# Side-chain replacements in a minibinder against a RidA family protein

The target is a RidA family protein from Gammaproteobacteria.

Target sequence: MSTFTPVIPQGMETYYNDYQFAPAVRSGDLMIISGQLGFNPDGSLPTEPASQIHNAFQAIGYILQSEGLDFDSVIAIDSFHVGDMHQQFQLMIGEKATFIAEPHPAWTAVGVASLAMPEALVEIKVTARIS

Starting binder: MTIEERLEESREVFKKLAKEAKEAGDKEKKLEIAKRFALFLRMYIVYVRNLKKRGLDDPKKLDKLEKEARKDLEKVAKEYGLGKPWTEV

Predicted complex (target, then binder):
Amino acid sequence: MSTFTPVIPQGMETYYNDYQFAPAVRSGDLMIISGQLGFNPDGSLPTEPASQIHNAFQAIGYILQSEGLDFDSVIAIDSFHVGDMHQQFQLMIGEKATFIAEPHPAWTAVGVASLAMPEALVEIKVTARIS
Amino acid sequence: MTIEERLEESREVFKKLAKEAKEAGDKEKKLEIAKRFALFLRMYIVYVRNLKKRGLDDPKKLDKLEKEARKDLEKVAKEYGLGKPWTEV
């Protein structure tokens, strides 16, 4: 028996097939969502950090919904930021509030030197409880 | 950017990129662009539903936007031969 199940929502197959990671995995009571970058529909990254944060959360919501979950299932957030960490922390609070209500999940936010794409300013990883 | 503007901007981006791919005769690129737009529409619908659940905007406006996004999704799926999984959101 497999120790985890890949989650590949409709339209996200290229991450699995070409970039060799699952958009999320399920294992036991947990769903772990790979860090999401804030891509625009055309594959570019917005220059504004708030827009990248919004887009990343939108993608996370889509991945949750593909498995019958929503943001109420989120128990932990790890966010990784390039640039002005103080500014981005405040922007995260604002954008996160439009997606996640109480009770608030655990959250670690850290500054990093770079992310996988040169234009990426934020990456958001989410852990959710399935039931 | 407002939730209405997000949908309209995506429509404009899709129209521009699809037209450019058509003029270049790049059939594979046209399909790629259509799939990206369909994926955006699926994500947008989920986002609109989340706003409704949380009471974060006018529910009549959100219903209208969801209906518009679903219509766009059906149209792009039909036009580009995307199967039923694409329109089930």

All structures and outcomes described here are computed predictions, and none has been measured.

## 1. V46L/P85I

For V46L/P85I, predicted affinity falls sharply relative to the template, the best design so far (here the starting binder). On binder helix 2, L46 meets target Y62 and Q65 just as valine did, while loop residue I85 touches target Q10 more fully than proline. Binder L39 and R42 lose their packing with target G11 and Q10, respectively, so the added bulk may disturb the fit.

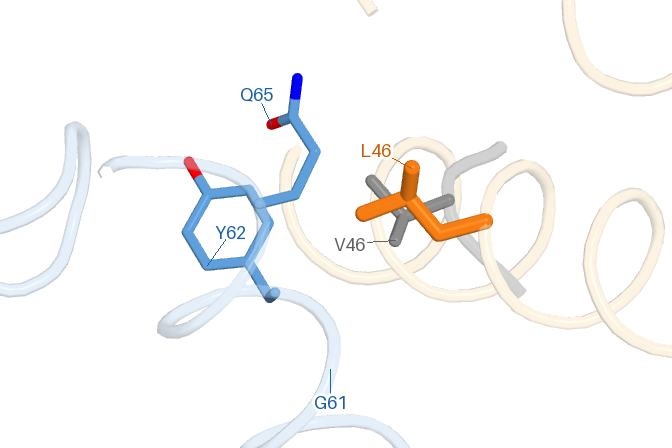
V46L beside target G61, Y62 and Q65, with the old side chain gray, the new one orange and the target's residues blue. The close-ups each come from a single predicted structure, whose polar contacts are dashed; the text counts only contacts that most of the models share.

## 2. M43L/P85F

The M43L/P85F mutant is modelled as a much weaker binder. In the template, M43 of helix 2 lies against target Q58, A59 and Y62, and P85 only grazes target Q10. The mutant has no reliable placement. Branched leucine may fit less readily than flexible methionine, but P85F could also be responsible.

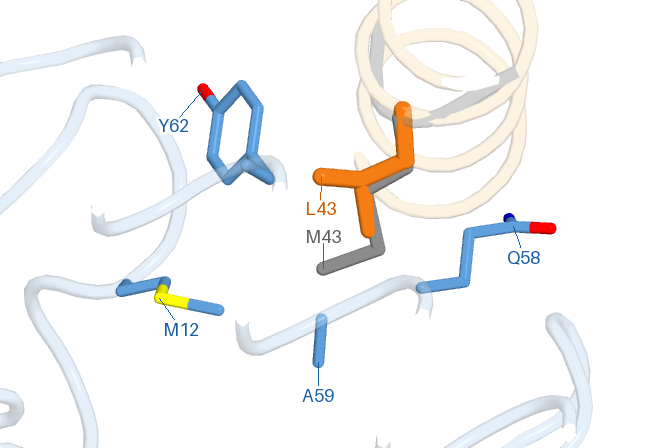
M43L near target M12, Q58, A59 and Y62, with the mutant laid onto the template's pose.

## 3. R54L/L56F

With R54L/L56F in place, the target is predicted to be engaged less well than by the template. Binder R54, on helix 2, forms a salt bridge with target D72 and a hydrogen bond to the target F99 backbone. Leucine can do neither and keeps only nonpolar contact with F99. In the following binder loop, F56 reaches target A97 as well as T98, apparently without compensating.

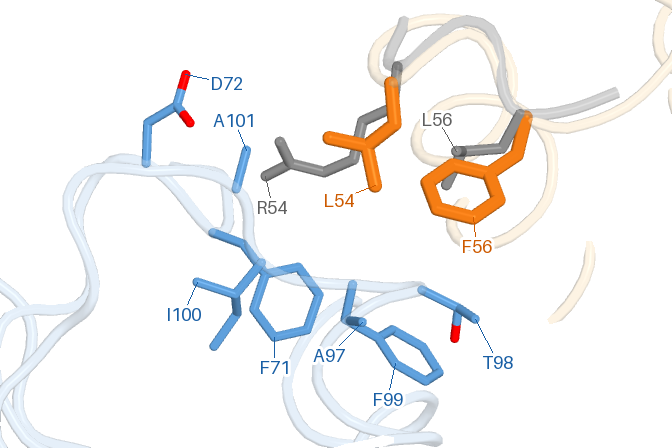
R54L and L56F with target F71, D72 and A97 to A101.

## 4. R6K/F40K

The computed effect of R6K/F40K on binding is strongly unfavorable. In the template, R6 of helix 1 rests against target H54, and F40 of helix 2 against target P41. The mutant yields no dependable complex. Exchanging an aromatic ring for a charge beside the nonpolar proline is the more drastic replacement and the likelier cause.

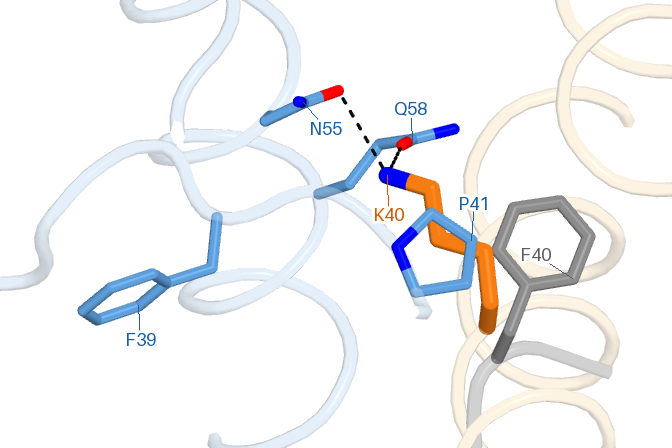
F40K with target F39, P41, N55 and Q58.

## 5. L39M/N50Y

Predicted affinity drops steeply for L39M/N50Y. On helix 2, binder M39 adds target M12 to leucine's partners, G11 and Y62. Binder Y50, replacing a barely engaged asparagine, lies against target D70, F71 and F99 and hydrogen-bonds to D72 and the F99 backbone. Binder R54 loses its salt bridge with target D72. The mostly richer contacts do not explain the outcome.

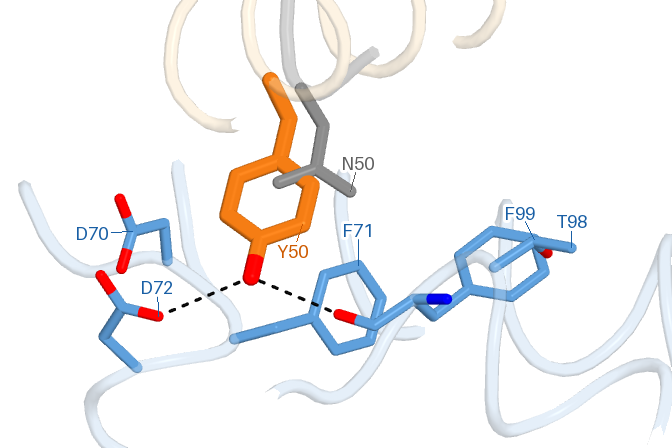
N50Y among target D70, F71, D72, T98 and F99.

## 6. R36E/M43F

In the modelled complex, R36E/M43F appears to bind far more weakly. Binder R36, on helix 2, donates a hydrogen bond to the backbone of target D42; glutamate loses it and sets a negative charge beside that acidic residue. Binder F43 retains target A59 and Y62 but gives up Q58. Either change could be costly.

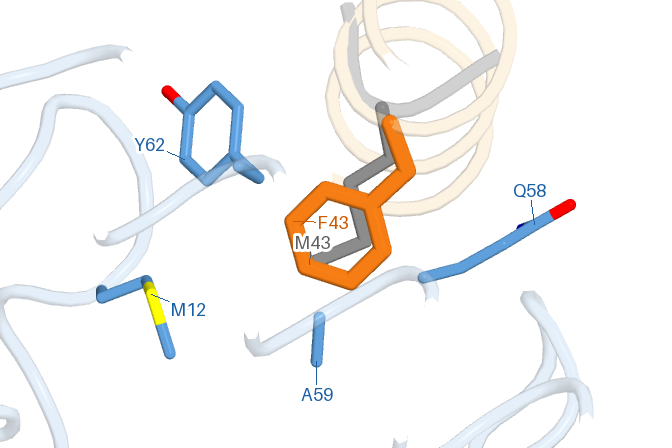
M43F beside target M12, Q58, A59 and Y62.

## 7. F40L/R54H

F40L/R54H is predicted to engage the target much less well than the template. Binder L40 still touches target P41. Binder H54 trades arginine's salt bridge with target D72 for a hydrogen bond, and loses both the packing and the backbone bond with target F99. Histidine may be too short for that backbone, although the smaller surface of L40 could also matter.

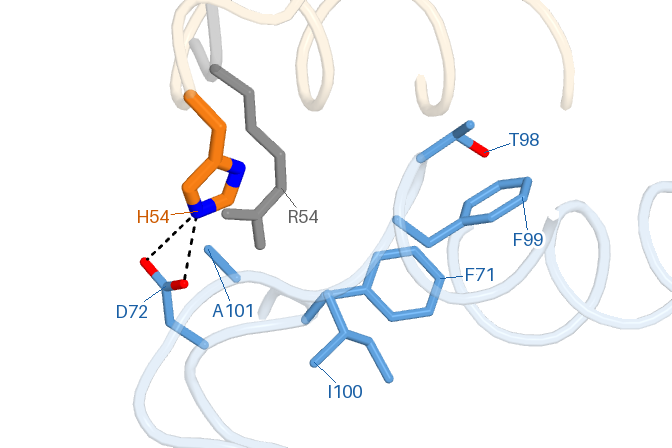
R54H with target F71, D72 and T98 to A101.

## 8. L39R/R54E

L39R/R54E has a markedly unfavorable effect on predicted binding, and its position on the target is uncertain. Binder R39 would bring a charge to the site leucine fills against target G11 and Y62. Binder E54 would face target D72 with a like charge and could not donate a hydrogen bond to the target backbone.

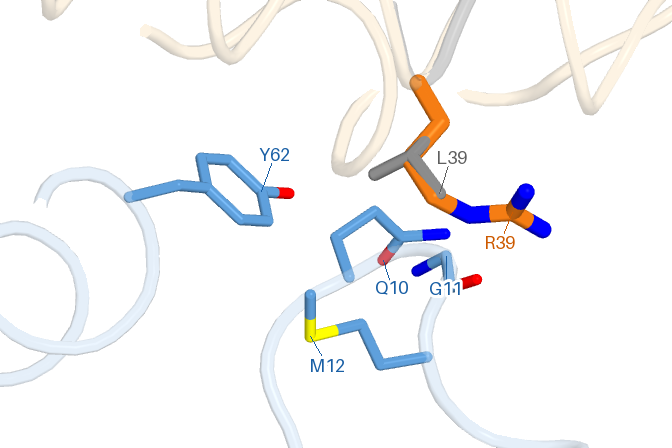
L39R near target Q10, G11, M12 and Y62, with the mutant superposed on the template's pose.

## 9. F40Y/W86K

For F40Y/W86K, predicted affinity stays about level, and the template is kept. Binder Y40 preserves the aromatic contact with target P41, while loop residue K86 abandons tryptophan's contacts with target Q10 and G11. Binder S10 and L39 gain contact with target P41 and M12, respectively, and binder R42 moves its hydrogen bond from target Y62 to Q10. These shifts may offset the loss, along with that of binder R54's salt bridge.

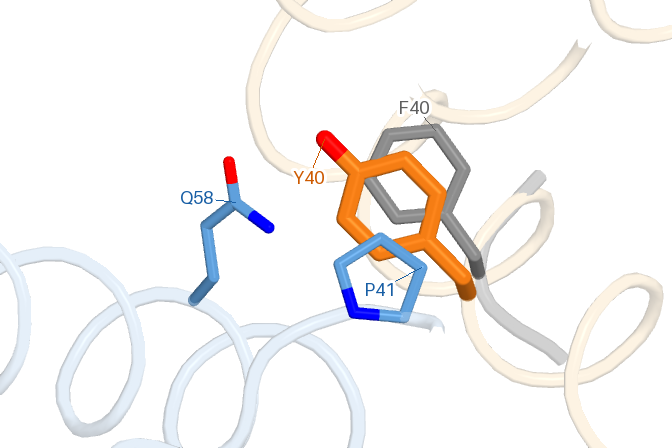
F40Y beside target P41 and Q58.

## 10. K53A/R54E

The K53A/R54E mutant is modelled as a far weaker binder, with no trustworthy pose. In the template, K53 of helix 2 forms salt bridges with target D70 and D72, and R54 also pairs with D72. Removing one positive charge and reversing the other probably sets the binder against this acidic patch.

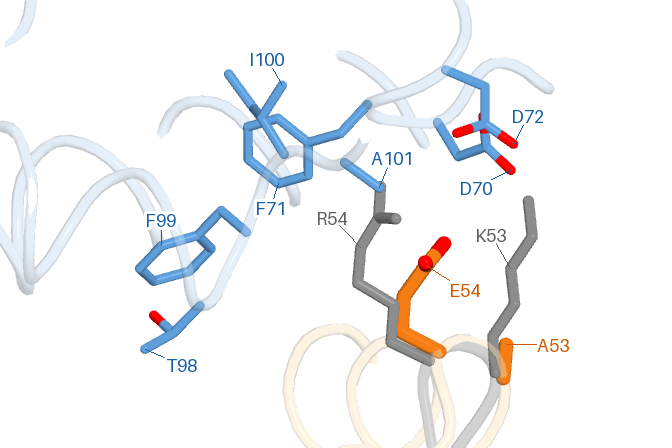
K53A and R54E near target D70 to D72 and T98 to A101, with the mutant laid onto the template's pose.

## 11. R6F/Y47H

With R6F/Y47H, predicted engagement is much poorer. Binder F6 loses arginine's contact with target H54 and merely brushes target N55. On helix 2, binder H47 keeps tyrosine's partners, target H54, Q58 and F99, but offers a smaller, more polar ring. Binder R54 also loses its salt bridge. The two replacements cannot be judged separately.

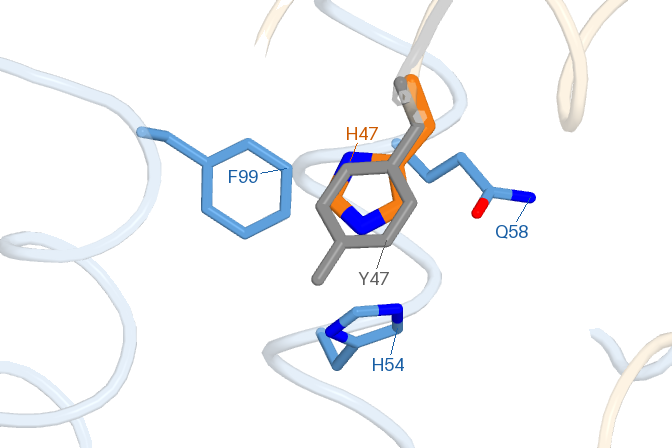
Y47H against target H54, Q58 and F99.

## 12. L39F/N50M

The computed effect of L39F/N50M on binding is favorable, and this mutant becomes the template. Binder F39 contacts target M12 in addition to G11 and Y62. Binder M50 settles against target F71 and F99, which asparagine hardly reached. Binder R54 gives up target D72 but gains hydrogen bonds to the backbone of target A97 and T98.

Better nonpolar filling plausibly explains the gain. Mutant 5 reaches these same hydrophobic residues, however, so side-chain shape seems to matter as well.

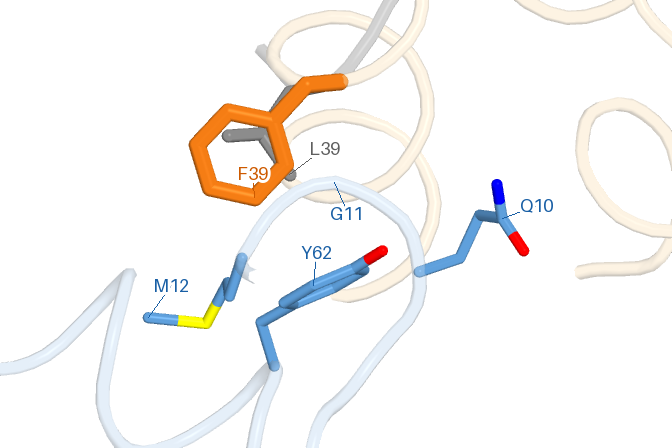
L39F with target Q10, G11, M12 and Y62.

## 13. V13A/P85K

Predicted affinity rises for V13A/P85K, which is carried forward as the template. On helix 1, binder V13 touched target D42, whereas A13 meets target P41. Binder L17 also reaches P41, and binder F40 gains target N40, suggesting that the smaller residue lets this target loop nestle closer. Binder K85 lies against target Q10 and may share the credit.

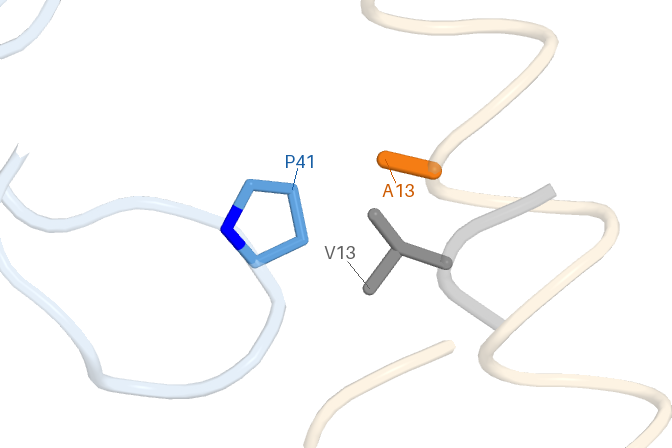
V13A beside target P41, with the previous binder laid onto the new pose.

## 14. R6Y/F40M

The R6Y/F40M mutant appears in the model to be a weaker binder. In the current template, R6 touches target H54, hydrogen-bonds to S51 and forms a salt bridge with E95. Tyrosine leaves all three for target P41. Binder M40 keeps P41 but loses target N40, and binder A13 and L17 both lose P41. New contacts, including a hydrogen bond from binder Y47 to target H54, seem insufficient.

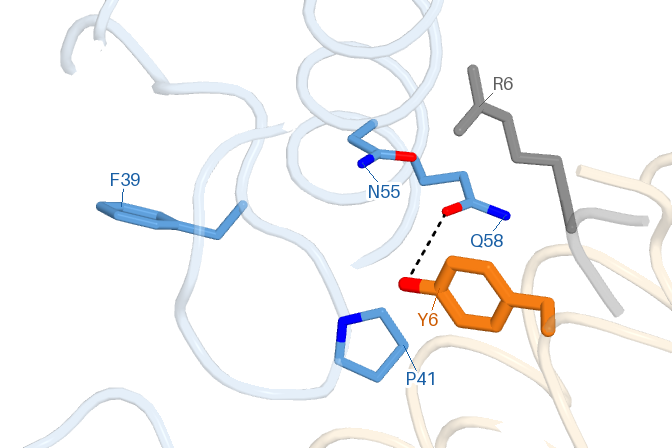
R6Y with target F39, P41, N55 and Q58, the template being laid onto the new pose.

## 15. R6K/R42M

With R6K/R42M, the target is predicted to be engaged about as well as by the template, which is retained. Binder K6 stays against target H54 and hydrogen-bonds to N55 and Q58, while binder M1 takes up target S51 and E95. On helix 2, M42 keeps arginine's packing with target Q10 and Y62 without the hydrogen bond. The tolerance of K6 here points toward F40K as the main problem in mutant 4.

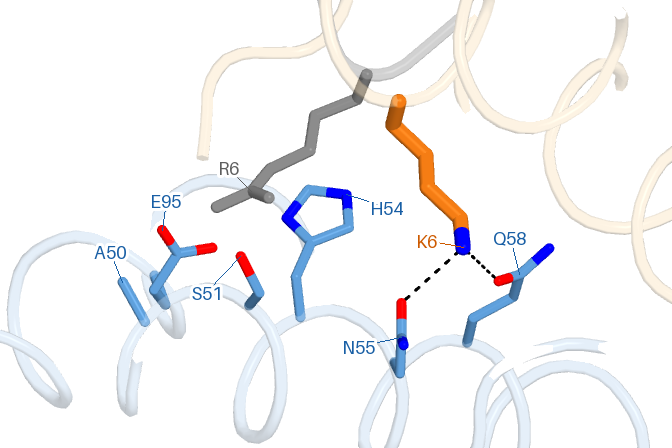
R6K among target A50, S51, H54, N55, Q58 and E95.

## 16. R6N/L17V

R6N/L17V is computed to be strongly unfavorable for binding. Both replacements shorten side chains on helix 1, and neither keeps a stable contact: N6 loses target S51, H54 and E95, and V17 loses target P41. Binder A13 and F40 also release target P41 and N40, respectively, suggesting that this side of the interface loosens.

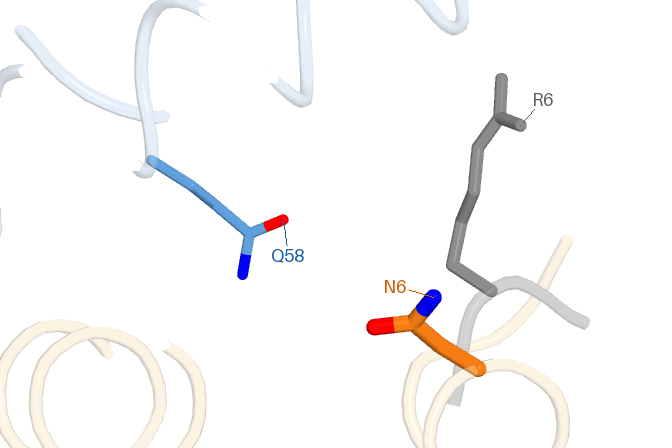
R6N and target Q58, with the template superposed on the new pose.

## 17. R54L/W86D

Predicted affinity falls greatly for R54L/W86D, and no reliable complex emerges. Leucine cannot reproduce the hydrogen bonds from binder R54 to the backbone of target A97, T98 and F99. Aspartate removes the ring that binder W86 lays against target Q10 and G11. Since mutant 9 tolerates losing that ring, R54L is a likely contributor, though the new negative charge may also hurt.

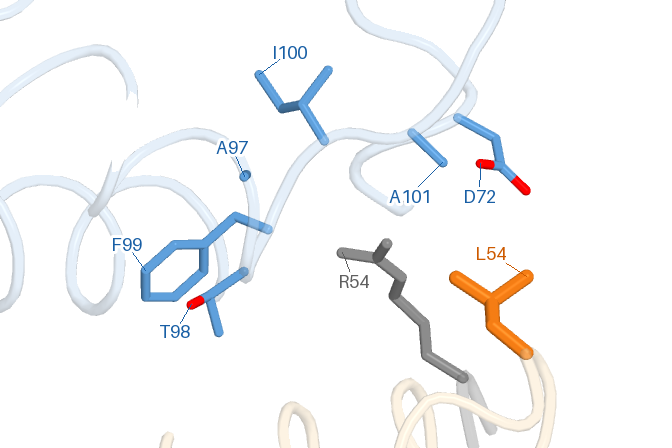
R54L near target D72 and A97 to A101, with the mutant laid onto the template's pose.

## 18. R49K/M50L

The R49K/M50L mutant is modelled as a weaker binder. On helix 2, K49 only skims target Q65, as arginine did, and L50 keeps methionine's partners, target F71 and F99. Binder K53 gains a salt bridge with target D72, while binder L17 loses target P41. The contacts explain little, but unbranched methionine may fit the two rings better.

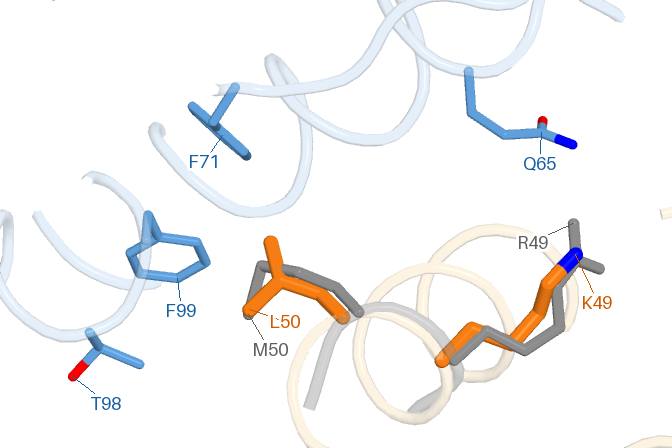
R49K and M50L with target Q65, F71, T98 and F99.

## 19. V46K/W86F

With V46K/W86F, the target is predicted to be engaged far less well, and the binder's placement is uncertain. Lysine puts a long, charged side chain where binder V46 fits against target Y62 and Q65, and phenylalanine shrinks the binder ring facing target Q10 and G11. Together with mutant 1, this suggests limited room at position 46, although neither mutant isolates it.

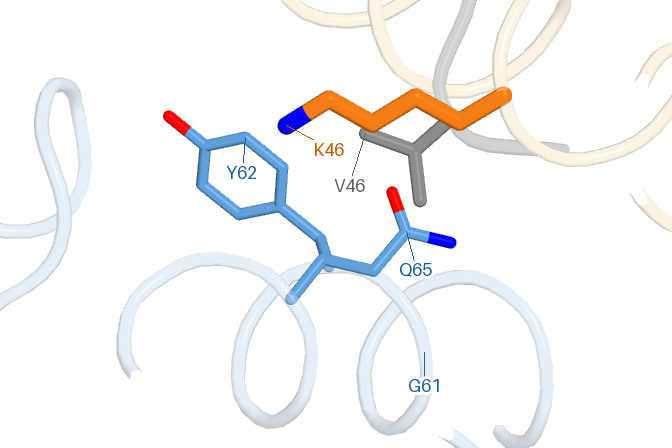
V46K beside target G61, Y62 and Q65.

## The resulting design and the target's preferences

The best design is mutant 13, which carries V13A/L39F/N50M/P85K. It has a confidently modelled interface and is predicted to bind far better than the starting binder.

Final binder: MTIEERLEESREAFKKLAKEAKEAGDKEKKLEIAKRFAFFLRMYIVYVRMLKKRGLDDPKKLDKLEKEARKDLEKVAKEYGLGKKWTEV

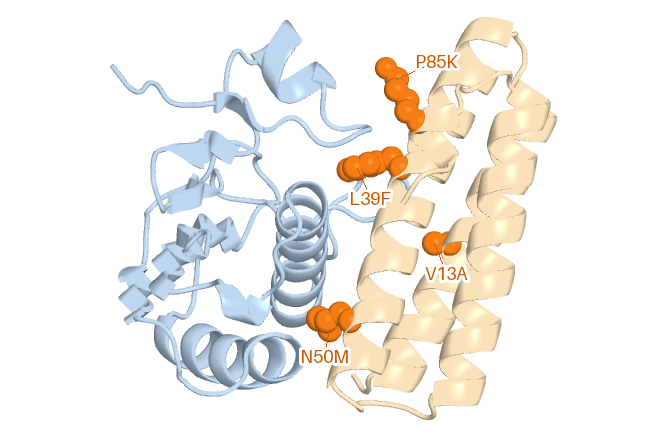
The whole final complex, with the target pale blue, the binder pale orange and side chains that differ from the start as orange spheres.

Because replacements come in pairs, preferences at single positions are inferences. The predictions favor a closely fitted, largely hydrophobic face on binder helix 2. It places F39 against target G11, M12 and Y62; M43 against Q58, A59 and Y62; compact V46 against Y62 and Q65; Y47 against H54, Q58 and F99; and M50 against F71 and F99. Target P41 appears best served by an aromatic residue at binder position 40, with small A13 and longer L17 alongside.

Around this face, the predictions favor long, positively charged side chains. Binder R54 bonds to the target backbone at A97 to F99, and every mutant replacing it fares worse, although its salt bridge with target D72 seems dispensable. Binder K53 pairs with target D70, R36 lies beside target D42, and arginine or lysine at binder position 6 reaches target H54. Near target Q10, the best design has K85, while binder R42 and W86 each seem replaceable in some settings.

The predictions disfavor acidic binder residues facing target D42 or D72, charges at binder positions 39, 40 and 46, and changes of shape at positions 43, 46 and 47. Additional contacts alone do not ensure better predicted binding.